Side-chain replacements in a nanobody against a Sphingobacterium protein

The target was an N-acetyltransferase domain-containing protein from Sphingobacterium.

Target sequence, possibly a single domain of the protein: MKIITKFVIATEQDIEKLSMLAKDISTEKFSLVVEEQQLRTYLAANFNEKHLLKEVNSLSNQWLMVSVDDRPAGFARITSKGIRPDMAPRKRMIRIADFGILKVYANTTAKDSLLQKCLELCRSYDSIWIAEYVEDSLKEYFERNAFITLHNSGEHEGLLLPAVYMLREQP

Starting nanobody, numbered sequentially like the target: QVQLQESGGGLVQPGGSLRLSCAASGSSVSISTVGWYRQAPGKQREPVAISYGGDITGYAEPVKGRFTISRDNAQNKVYLQMNSLKPEDTAVYYCWLRDDETRPSSWGQGTQVTVSS

Predicted complex (target, then binder):
């Protein structure tokens, strides 16, 4: 089993793969907790190819895709965007957003490969933050990887779902 | 240089309580992110409780509701109140501090906590 995490490149092929993967992962994550029409609108706005091409080319983002035997399995975005937790303004913080793995790969090390690459890219920051839907099945996974859930609550961008902030302090 | 000295560890029965103390010098607790990490035998060091300032705290899931982190800015100390202790809390507990200008973080030498019948 070959598991590799790479940057998403702004090519037609990579953007098409990312678009399909992100829609599939988001559908698995949200289809039971969001109205179908609301979800379709969210997917169309956030993961269409034109939008993703712009996002992948933005200096604010680094997009990562993990593959299992050359098949797209998961993705994450490292980004300076979003409303960070309200704390020490001089603290250098970076966000991991949209971290997700297809359910069919849940019992592989794909999520570990993806997270390890994210942590390596974020090593120069003081803290890594996540704001994710409170019932996300990956919450416990992040906690086992030294993320601590904050008491603060937030809202998932675009879906009006309750979210929690999680923080990992870099050594 | 920042120096951190832990105290308050020891042997305690399951269900018991301990209060860990960390005395800091060379930096001010009031303007720092401070916390407690622990390392059990054969495991990696993991966060237990972190105080970010401004009443913002975070706790590892296994200790929520049982452990409380606090500060005494006047004495420049950090505390960890540990209640309802369990055998799985057995570890060396480290005080940790980072001000916004210091990298890498500062660590204490550790204090042993052992929870056993």
């Amino acid at each position: 089993m070959k598991i590799i995490t790479k940057f998403v490149i702004a090519t037609e092929q990579d953007i098409e793969k990312l678009s399909m993967l992100a829609k599939d992962i988001s559908t698995e994550k949200f289809s039971l907790v969001v109205e179908e029409q609301q979800l379709r609108t969210y997917l169309a706005a956030n993961f269409n190819e034109k939008h993703l091409l712009k996002e992948v080319n933005s200096l604010s983002n680094q997009w990562l895709m993990v593959s299992v035997d050359d098949r797209p399995a998961g993705f994450a975005r490292i980004t300076s965007k979003g409303i960070r937790p309200d704390m020490a303004p001089r603290k250098r913080m970076i966000r991991i957003a949209d971290f997700g793995i297809l359910k069919v790969y849940a019992n592989t090390t794909a999520k570990d490969s993806l997270l390890q690459k994210c942590l390596e890219l974020c090593r120069s920051y003081d803290s890594i933050w996540i704001a994710e839907y409170v019932e996300d099945s990956l919450k416990e996974y992040f906690e086992r990887n030294a993320f601590i859930t904050l008491h603060n609550s937030g809202e998932h961008e675009g879906l009006l779902l309750p979210a929690v902030y999680m923080l990992r302090e870099q050594p | 240089q920042v120096q951190l000295q832990e105290s308050g560890g020891g042997l305690v029965q399951p269900g018991g309580s301990l209060r860990l103390s960390c005395a800091a010098s060379g930096s001010s607790v009031s303007i720092s992110t401070v916390g407690w990490y622990r390392q059990a035998p054969g495991k990696q060091r993991e966060p237990v409780a972190i105080s970010y300032g401004g009443d913002i705290t975070g706790y590892a899931e296994p200790v929520k509701g049982r452990f409380t982190i606090s500060r005494d800015n006047a004495q420049n100390k950090v505390y960890l109140q540990m209640n309802s202790l369990k055998p799985e809390d057995t570890a060396v507990y480290y005080c940790w501090l980072r001000d916004d200008e210091t990298r890498p973080s500062s660590w204490g030498q550790g204090t042993q906590v052992t929870v056993s019948s």

All structures and outcomes below were computed rather than measured, and real binding may differ.

The first variant was G54E/D100L, and my read of the prediction was a probable large gain in affinity over the starting nanobody. In CDR3, D100 had rested against target R90, whereas L100 lay against target K91, whose long aliphatic stem may suit a leucine. Position 54 in CDR2 made no stable contact as either residue. Binder R98 also moved its salt bridge from target E169 to D126. Neither replacement could be credited alone, and both were carried forward as the parent sequence.

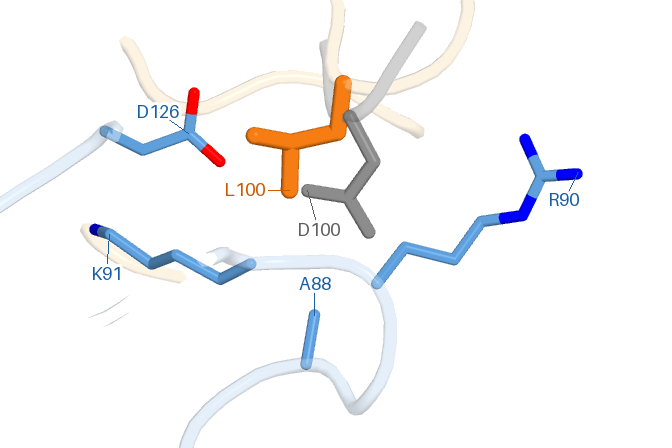
D100L beside target A88, R90, K91 and D126, with the old side chain in gray, the new one in orange and target residues in blue. Here and below, any dashes link polar atoms that lie close in one sampled model; the discussion ignores those that don't recur across predictions.

Modelling T33S/L100H suggested much poorer binding than the parent sequence. In CDR1, T33 had grazed target K91 and E169, and serine reached only K91. Histidine at 100 merely brushed the lysine that leucine had packed against. The nanobody shifted, gaining backbone hydrogen bonds to target T149 and H151 but losing the salt bridge from binder R98 to target D126. Looser packing at 100 may have contributed, though the two effects were not separated. The variant was dropped.

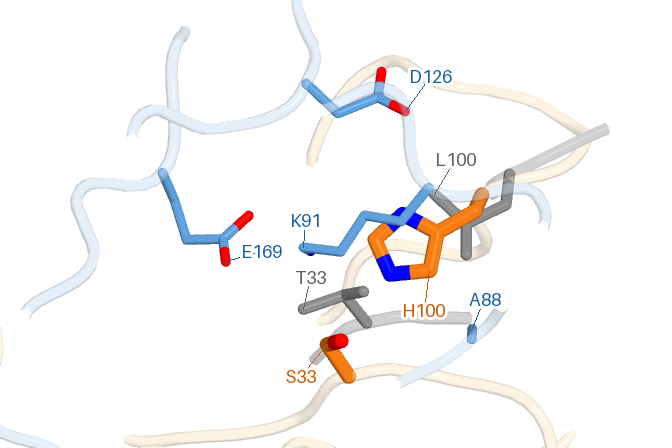
T33S/L100H with target A88, K91, D126 and E169.

Per the prediction, Y52L/I56L appeared to compromise binding. Y52 in CDR2 had spanned target M87, L150, L167 and E169. Leucine kept the two target leucines and reached D86, but gave up M87 and E169. At position 56, the new leucine also left target M87, for L150 and N152. Losing both contacts with that hydrophobic methionine was a plausible cost, and the parent sequence stayed.

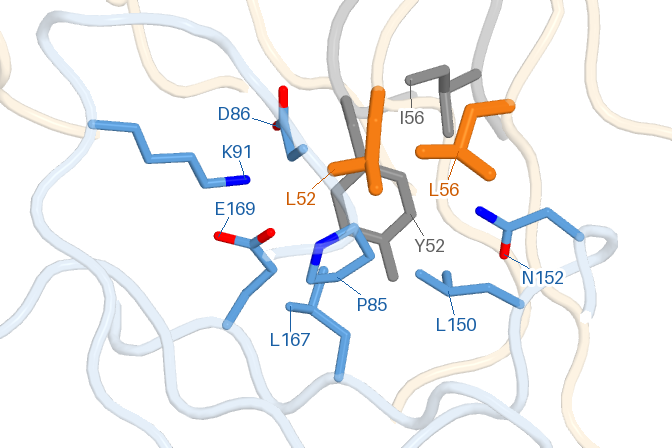
Y52L/I56L among target D86, L150, N152, L167 and E169.

Predicted binding with Y52F/S105R worsened sharply. Phenylalanine, lacking the tyrosine hydroxyl, kept target L150 and L167 but traded M87 and E169 for P85 and D86. In CDR3, S105 had only skimmed target P171, while arginine lay against E169 and hydrogen-bonded to the backbone of E169 and Q170. The added bonds apparently did not make up for the rearrangement in CDR2, where binder I50 and I56 also lost contacts. Either replacement could have been responsible, and neither was kept.

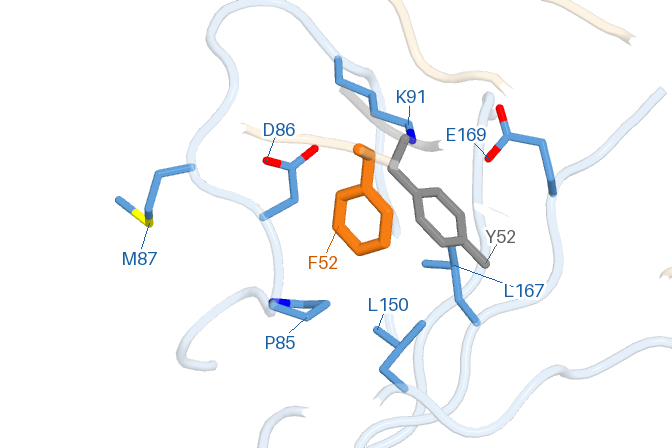
Y52F with target P85, D86, M87, L150, L167 and E169.

With I56R in place, predicted binding rose. Arginine lay against target M87 as isoleucine had, and new packing appeared between binder T33 and target E169 and between binder L100 and target D126. Its long stem could preserve the hydrophobic contact while bringing a positive charge toward target D86, although no salt bridge was seen in this structure. I56R joined the parent sequence.

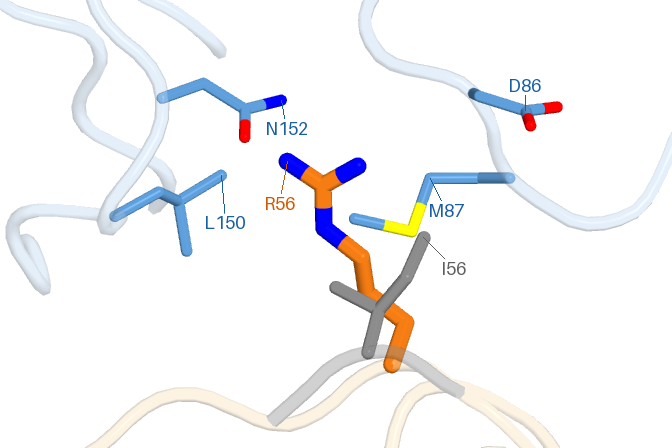
I56R near target D86, M87, L150 and N152.

If E101D/S105Y was made, the nanobody was expected to bind far worse. In the parent sequence, these CDR3 residues had rested on target R90 and P171, respectively. The variant could not be placed reliably on the target, so there were no new contacts to interpret. A bulky ring at 105 may have been hard to accommodate, but that remained a guess. Both replacements were discarded.

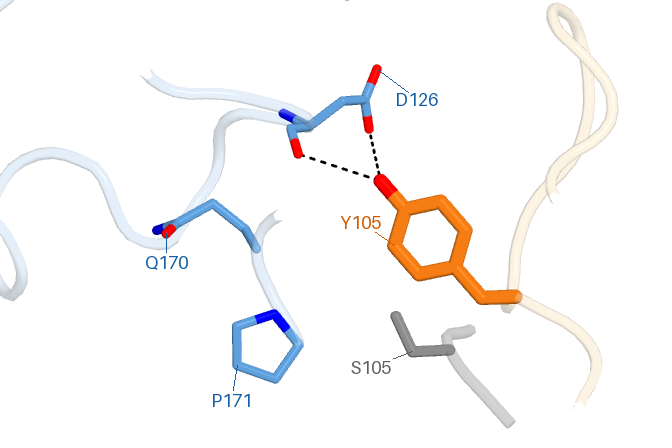
S105Y with target D126, Q170 and P171.

My read on Y52P/R56K, as modelled, was a probable large loss in affinity. Proline retained target M87 and L167 and made a backbone hydrogen bond to K91, but it no longer covered L150 or E169. Lysine at 56 sat against target D86 instead of M87. Removing the broad aromatic ring and constraining the CDR2 backbone seemed a likely cause, though the lysine could have shared in it. The parent sequence was retained.

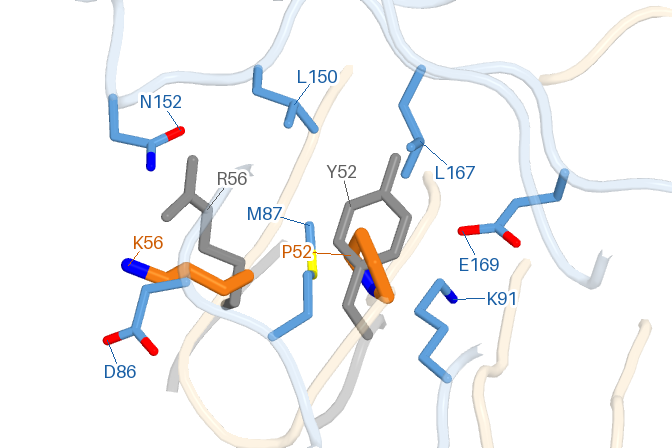
Y52P/R56K beside target D86, M87, K91, L150, L167 and E169.

Modelling T33V/I50V pointed to much weaker binding. Binder T33 had contacted target E169, and I50 in CDR2 had touched both I148 and E169. The replacements removed a hydroxyl beside an acidic residue and shortened a hydrophobic side chain, either of which might have loosened the fit. No dependable arrangement of the complex emerged to settle the matter, and the variant was set aside.

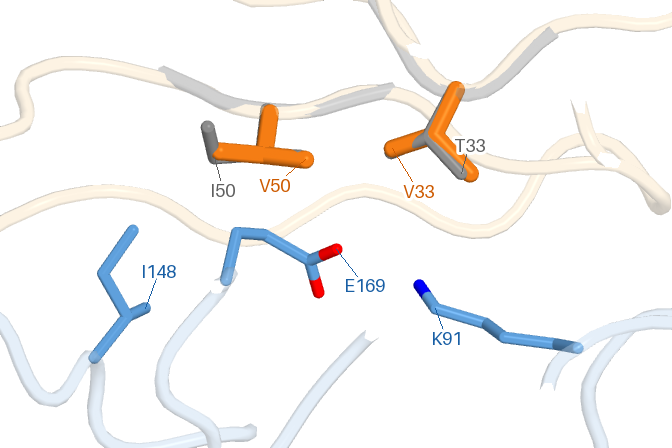
T33V/I50V laid onto the pose of the parent sequence, with target K91, I148 and E169.

According to the prediction, E101L appeared to be neutral. Leucine leaned on target R90 just as glutamate had. This suggested that packing against the arginine could serve about as well without an opposite charge. The parent sequence kept E101.

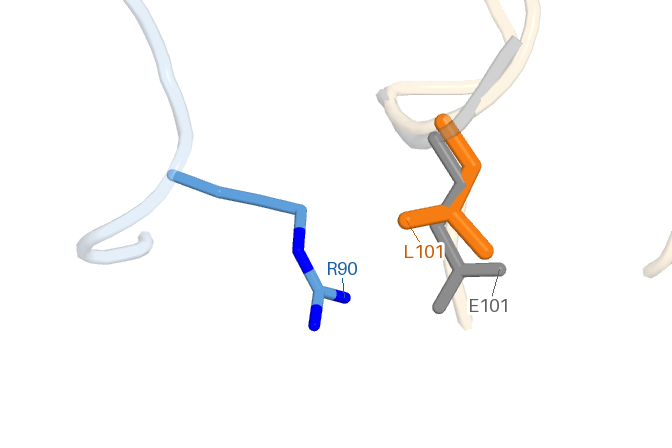
E101L next to target R90.

Computed binding with R98Y/S105M worsened greatly. R98 in CDR3 had formed a salt bridge with target D126 and a hydrogen bond to the Q170 backbone, while binder S105 had rested on target P171. The variant adopted a different pose, with tyrosine on target V134 and V164 and methionine on P162. The arginine's polar bonds may have helped hold the original site, but it was never replaced alone. Neither change was carried forward.

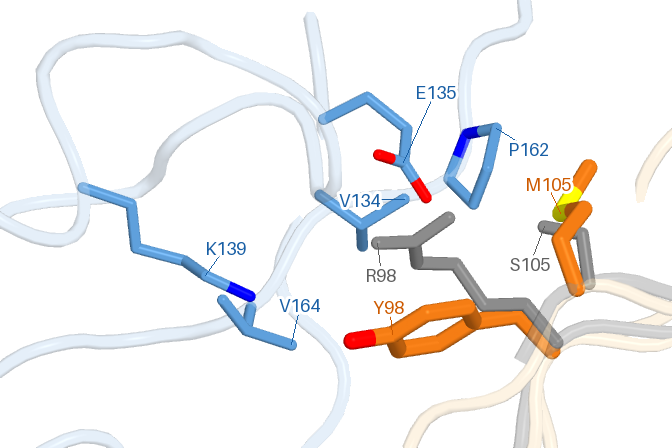
R98Y/S105M with the parent nanobody laid onto the variant's pose, near target V134, E135, K139, P162 and V164.

With G58S/Y59R in place, predicted binding fell steeply. Both CDR2 positions were at the fringe of the interface. Residue 58 grazed target I148 and L150 before and after, while residue 59 kept a faint contact with I148 and lost one with T149. Farther off, binder T33 left target E169, and binder R98 lost its bond to the target Q170 backbone. The local contacts did not explain so large an effect, and the variant was dropped.

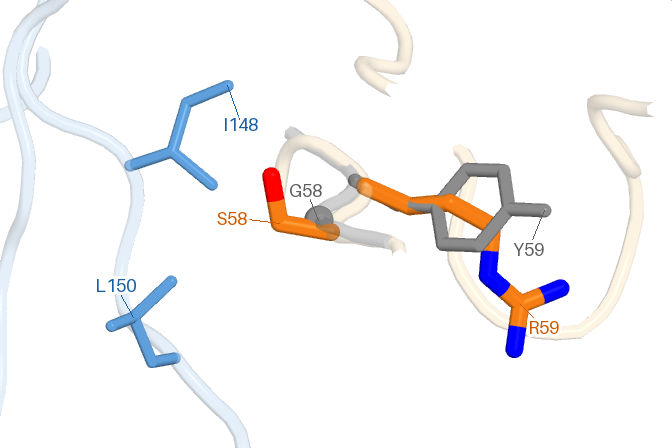
G58S/Y59R alongside target I148 and L150.

If P104R was made, the nanobody was expected to bind better. Neither proline nor arginine at this CDR3 position had a lasting contact with the target. Binder R98 now packed against target Q170 instead of bonding to its backbone, framework W107 gained target P171, and binder T33 lost target E169. The benefit was probably indirect, perhaps because removing proline let the loop settle differently. P104R entered the parent sequence.

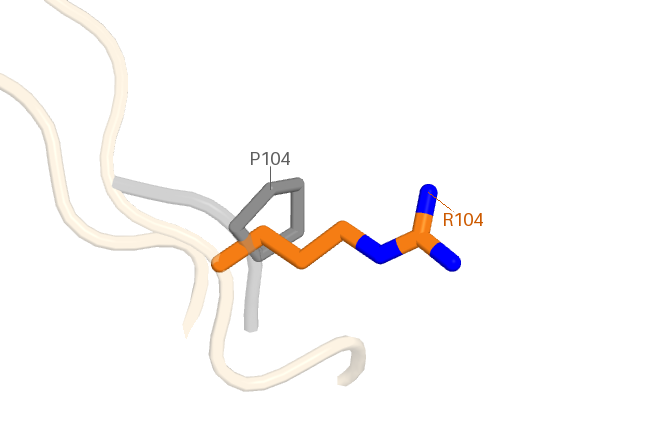
P104R, with no target residue close enough to be drawn.

For S105I, I read the prediction as a probable loss in affinity. In the current parent sequence, S105 hydrogen-bonded to the backbone of target Q170. Isoleucine gave up that bond and lay on target P171, while binder W107 lost its own contact there. A small side chain seemed to fit best, consistent with the earlier paired variants carrying arginine, tyrosine or methionine. Serine stayed.

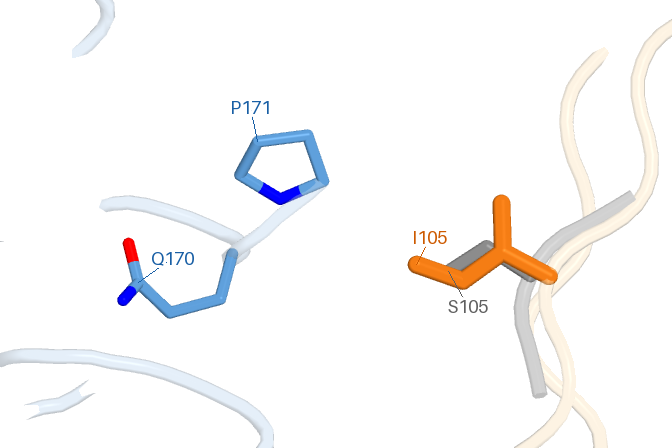
S105I beside target Q170 and P171.

Modelling R103Y suggested far poorer binding. R103 in CDR3 had made a salt bridge with target D126, bonded to the R90 backbone and packed against R92 despite their shared charge. The tyrosine variant yielded no trustworthy pose. Its large, uncharged ring may have been unable to serve this polar cluster, and it was not adopted.

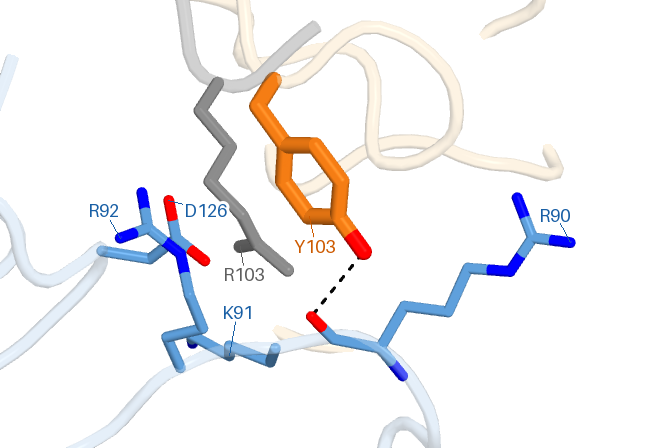
R103Y with target R90, K91, R92 and D126.

Per the prediction, Y59S appeared to make no real difference. Serine brushed target I148 and T149 as lightly as tyrosine had, and framework K64 picked up a contact with target H151. The ring therefore seemed dispensable, so the earlier G58S/Y59R result more likely came from adding arginine, replacing glycine, or both. The parent sequence was unchanged.

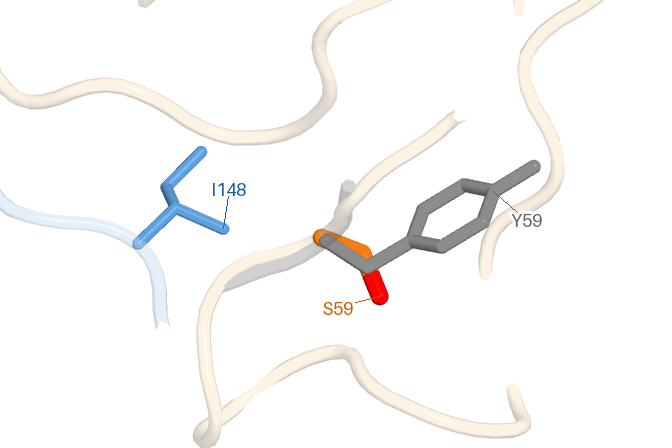
Y59S near target I148.

Predicted binding with R56I/L100T worsened. By this stage, R56 formed a salt bridge with target D86 and a hydrogen bond to its backbone, whereas isoleucine offered only packing on M87. Binder L100 had covered target R90, K91 and D126, but the smaller threonine reached only A88. Reversing the earlier I56R gain probably contributed, and reduced coverage at 100 may have added to it. Both replacements were left behind.

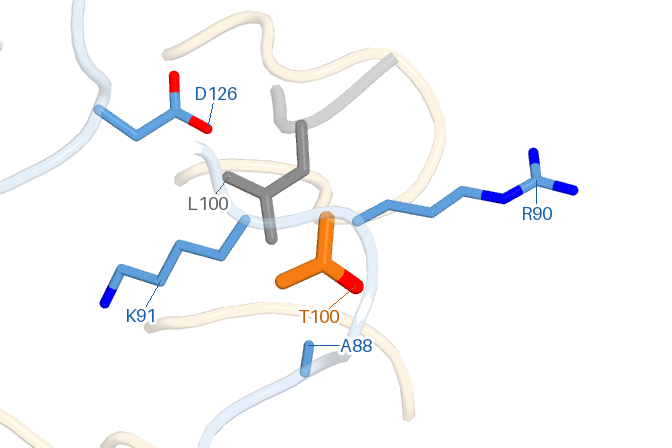
L100T with target A88, R90, K91 and D126.

With R103H in place, predicted binding stayed level. Histidine lost the salt bridge to target D126 and the bond to the R90 backbone, but it packed against and hydrogen-bonded to both R92 and D126. Those bonds, with relief of the repulsion from R92, may have balanced the losses. Set against the tyrosine result, this suggested that well-placed hydrogen bonds mattered more than a full positive charge. R103 was retained.

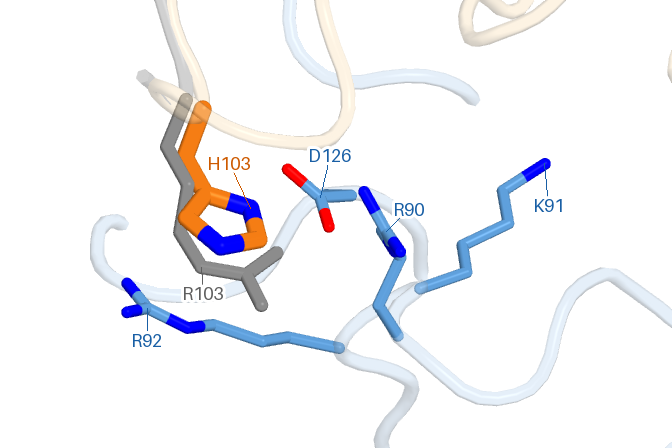
R103H among target R90, K91, R92 and D126.

The best design overall was G54E/I56R/D100L/P104R, which had a confidently modelled interface and was predicted to bind far better than the starting nanobody.

Its sequence was: QVQLQESGGGLVQPGGSLRLSCAASGSSVSISTVGWYRQAPGKQREPVAISYGEDRTGYAEPVKGRFTISRDNAQNKVYLQMNSLKPEDTAVYYCWLRDLETRRSSWGQGTQVTVSS

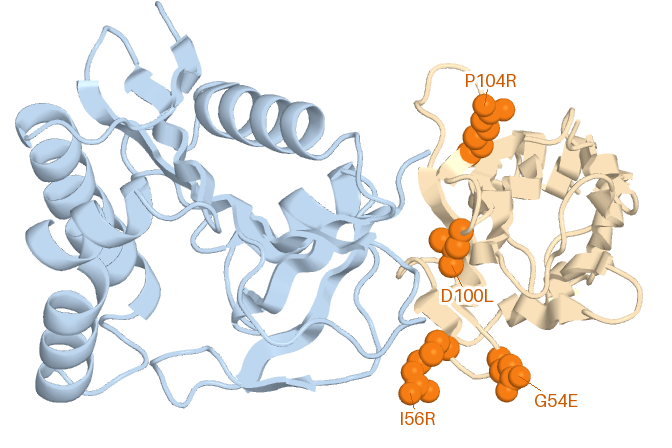
The whole final complex, with the target in pale blue, the nanobody in pale orange and the side chains of G54E/I56R/D100L/P104R as orange spheres.

The predictions favored a binder that covered the target's hydrophobic M87, I148, L150 and L167, using framework P47, an isoleucine at 50 and a tyrosine at 52, with an arginine at 56 facing target D86. In CDR3 they favored an arginine at 98 paired with target D126, a leucine at 100 along the stems of target R90 and K91, and an arginine or histidine at 103 contacting target R92 and D126. Arginine was preferred to proline at 104, and a small serine at 105 bonded to target Q170 while apparently leaving room for binder W107 on target P171. Leucine at 101 and serine at 59 were tolerated. The predictions argued against tyrosine at 103 and bulk at 105, and against replacing binder T33, I50, Y52, G58 or R98 or making position 100 polar, although the evidence at those six positions came only from paired replacements.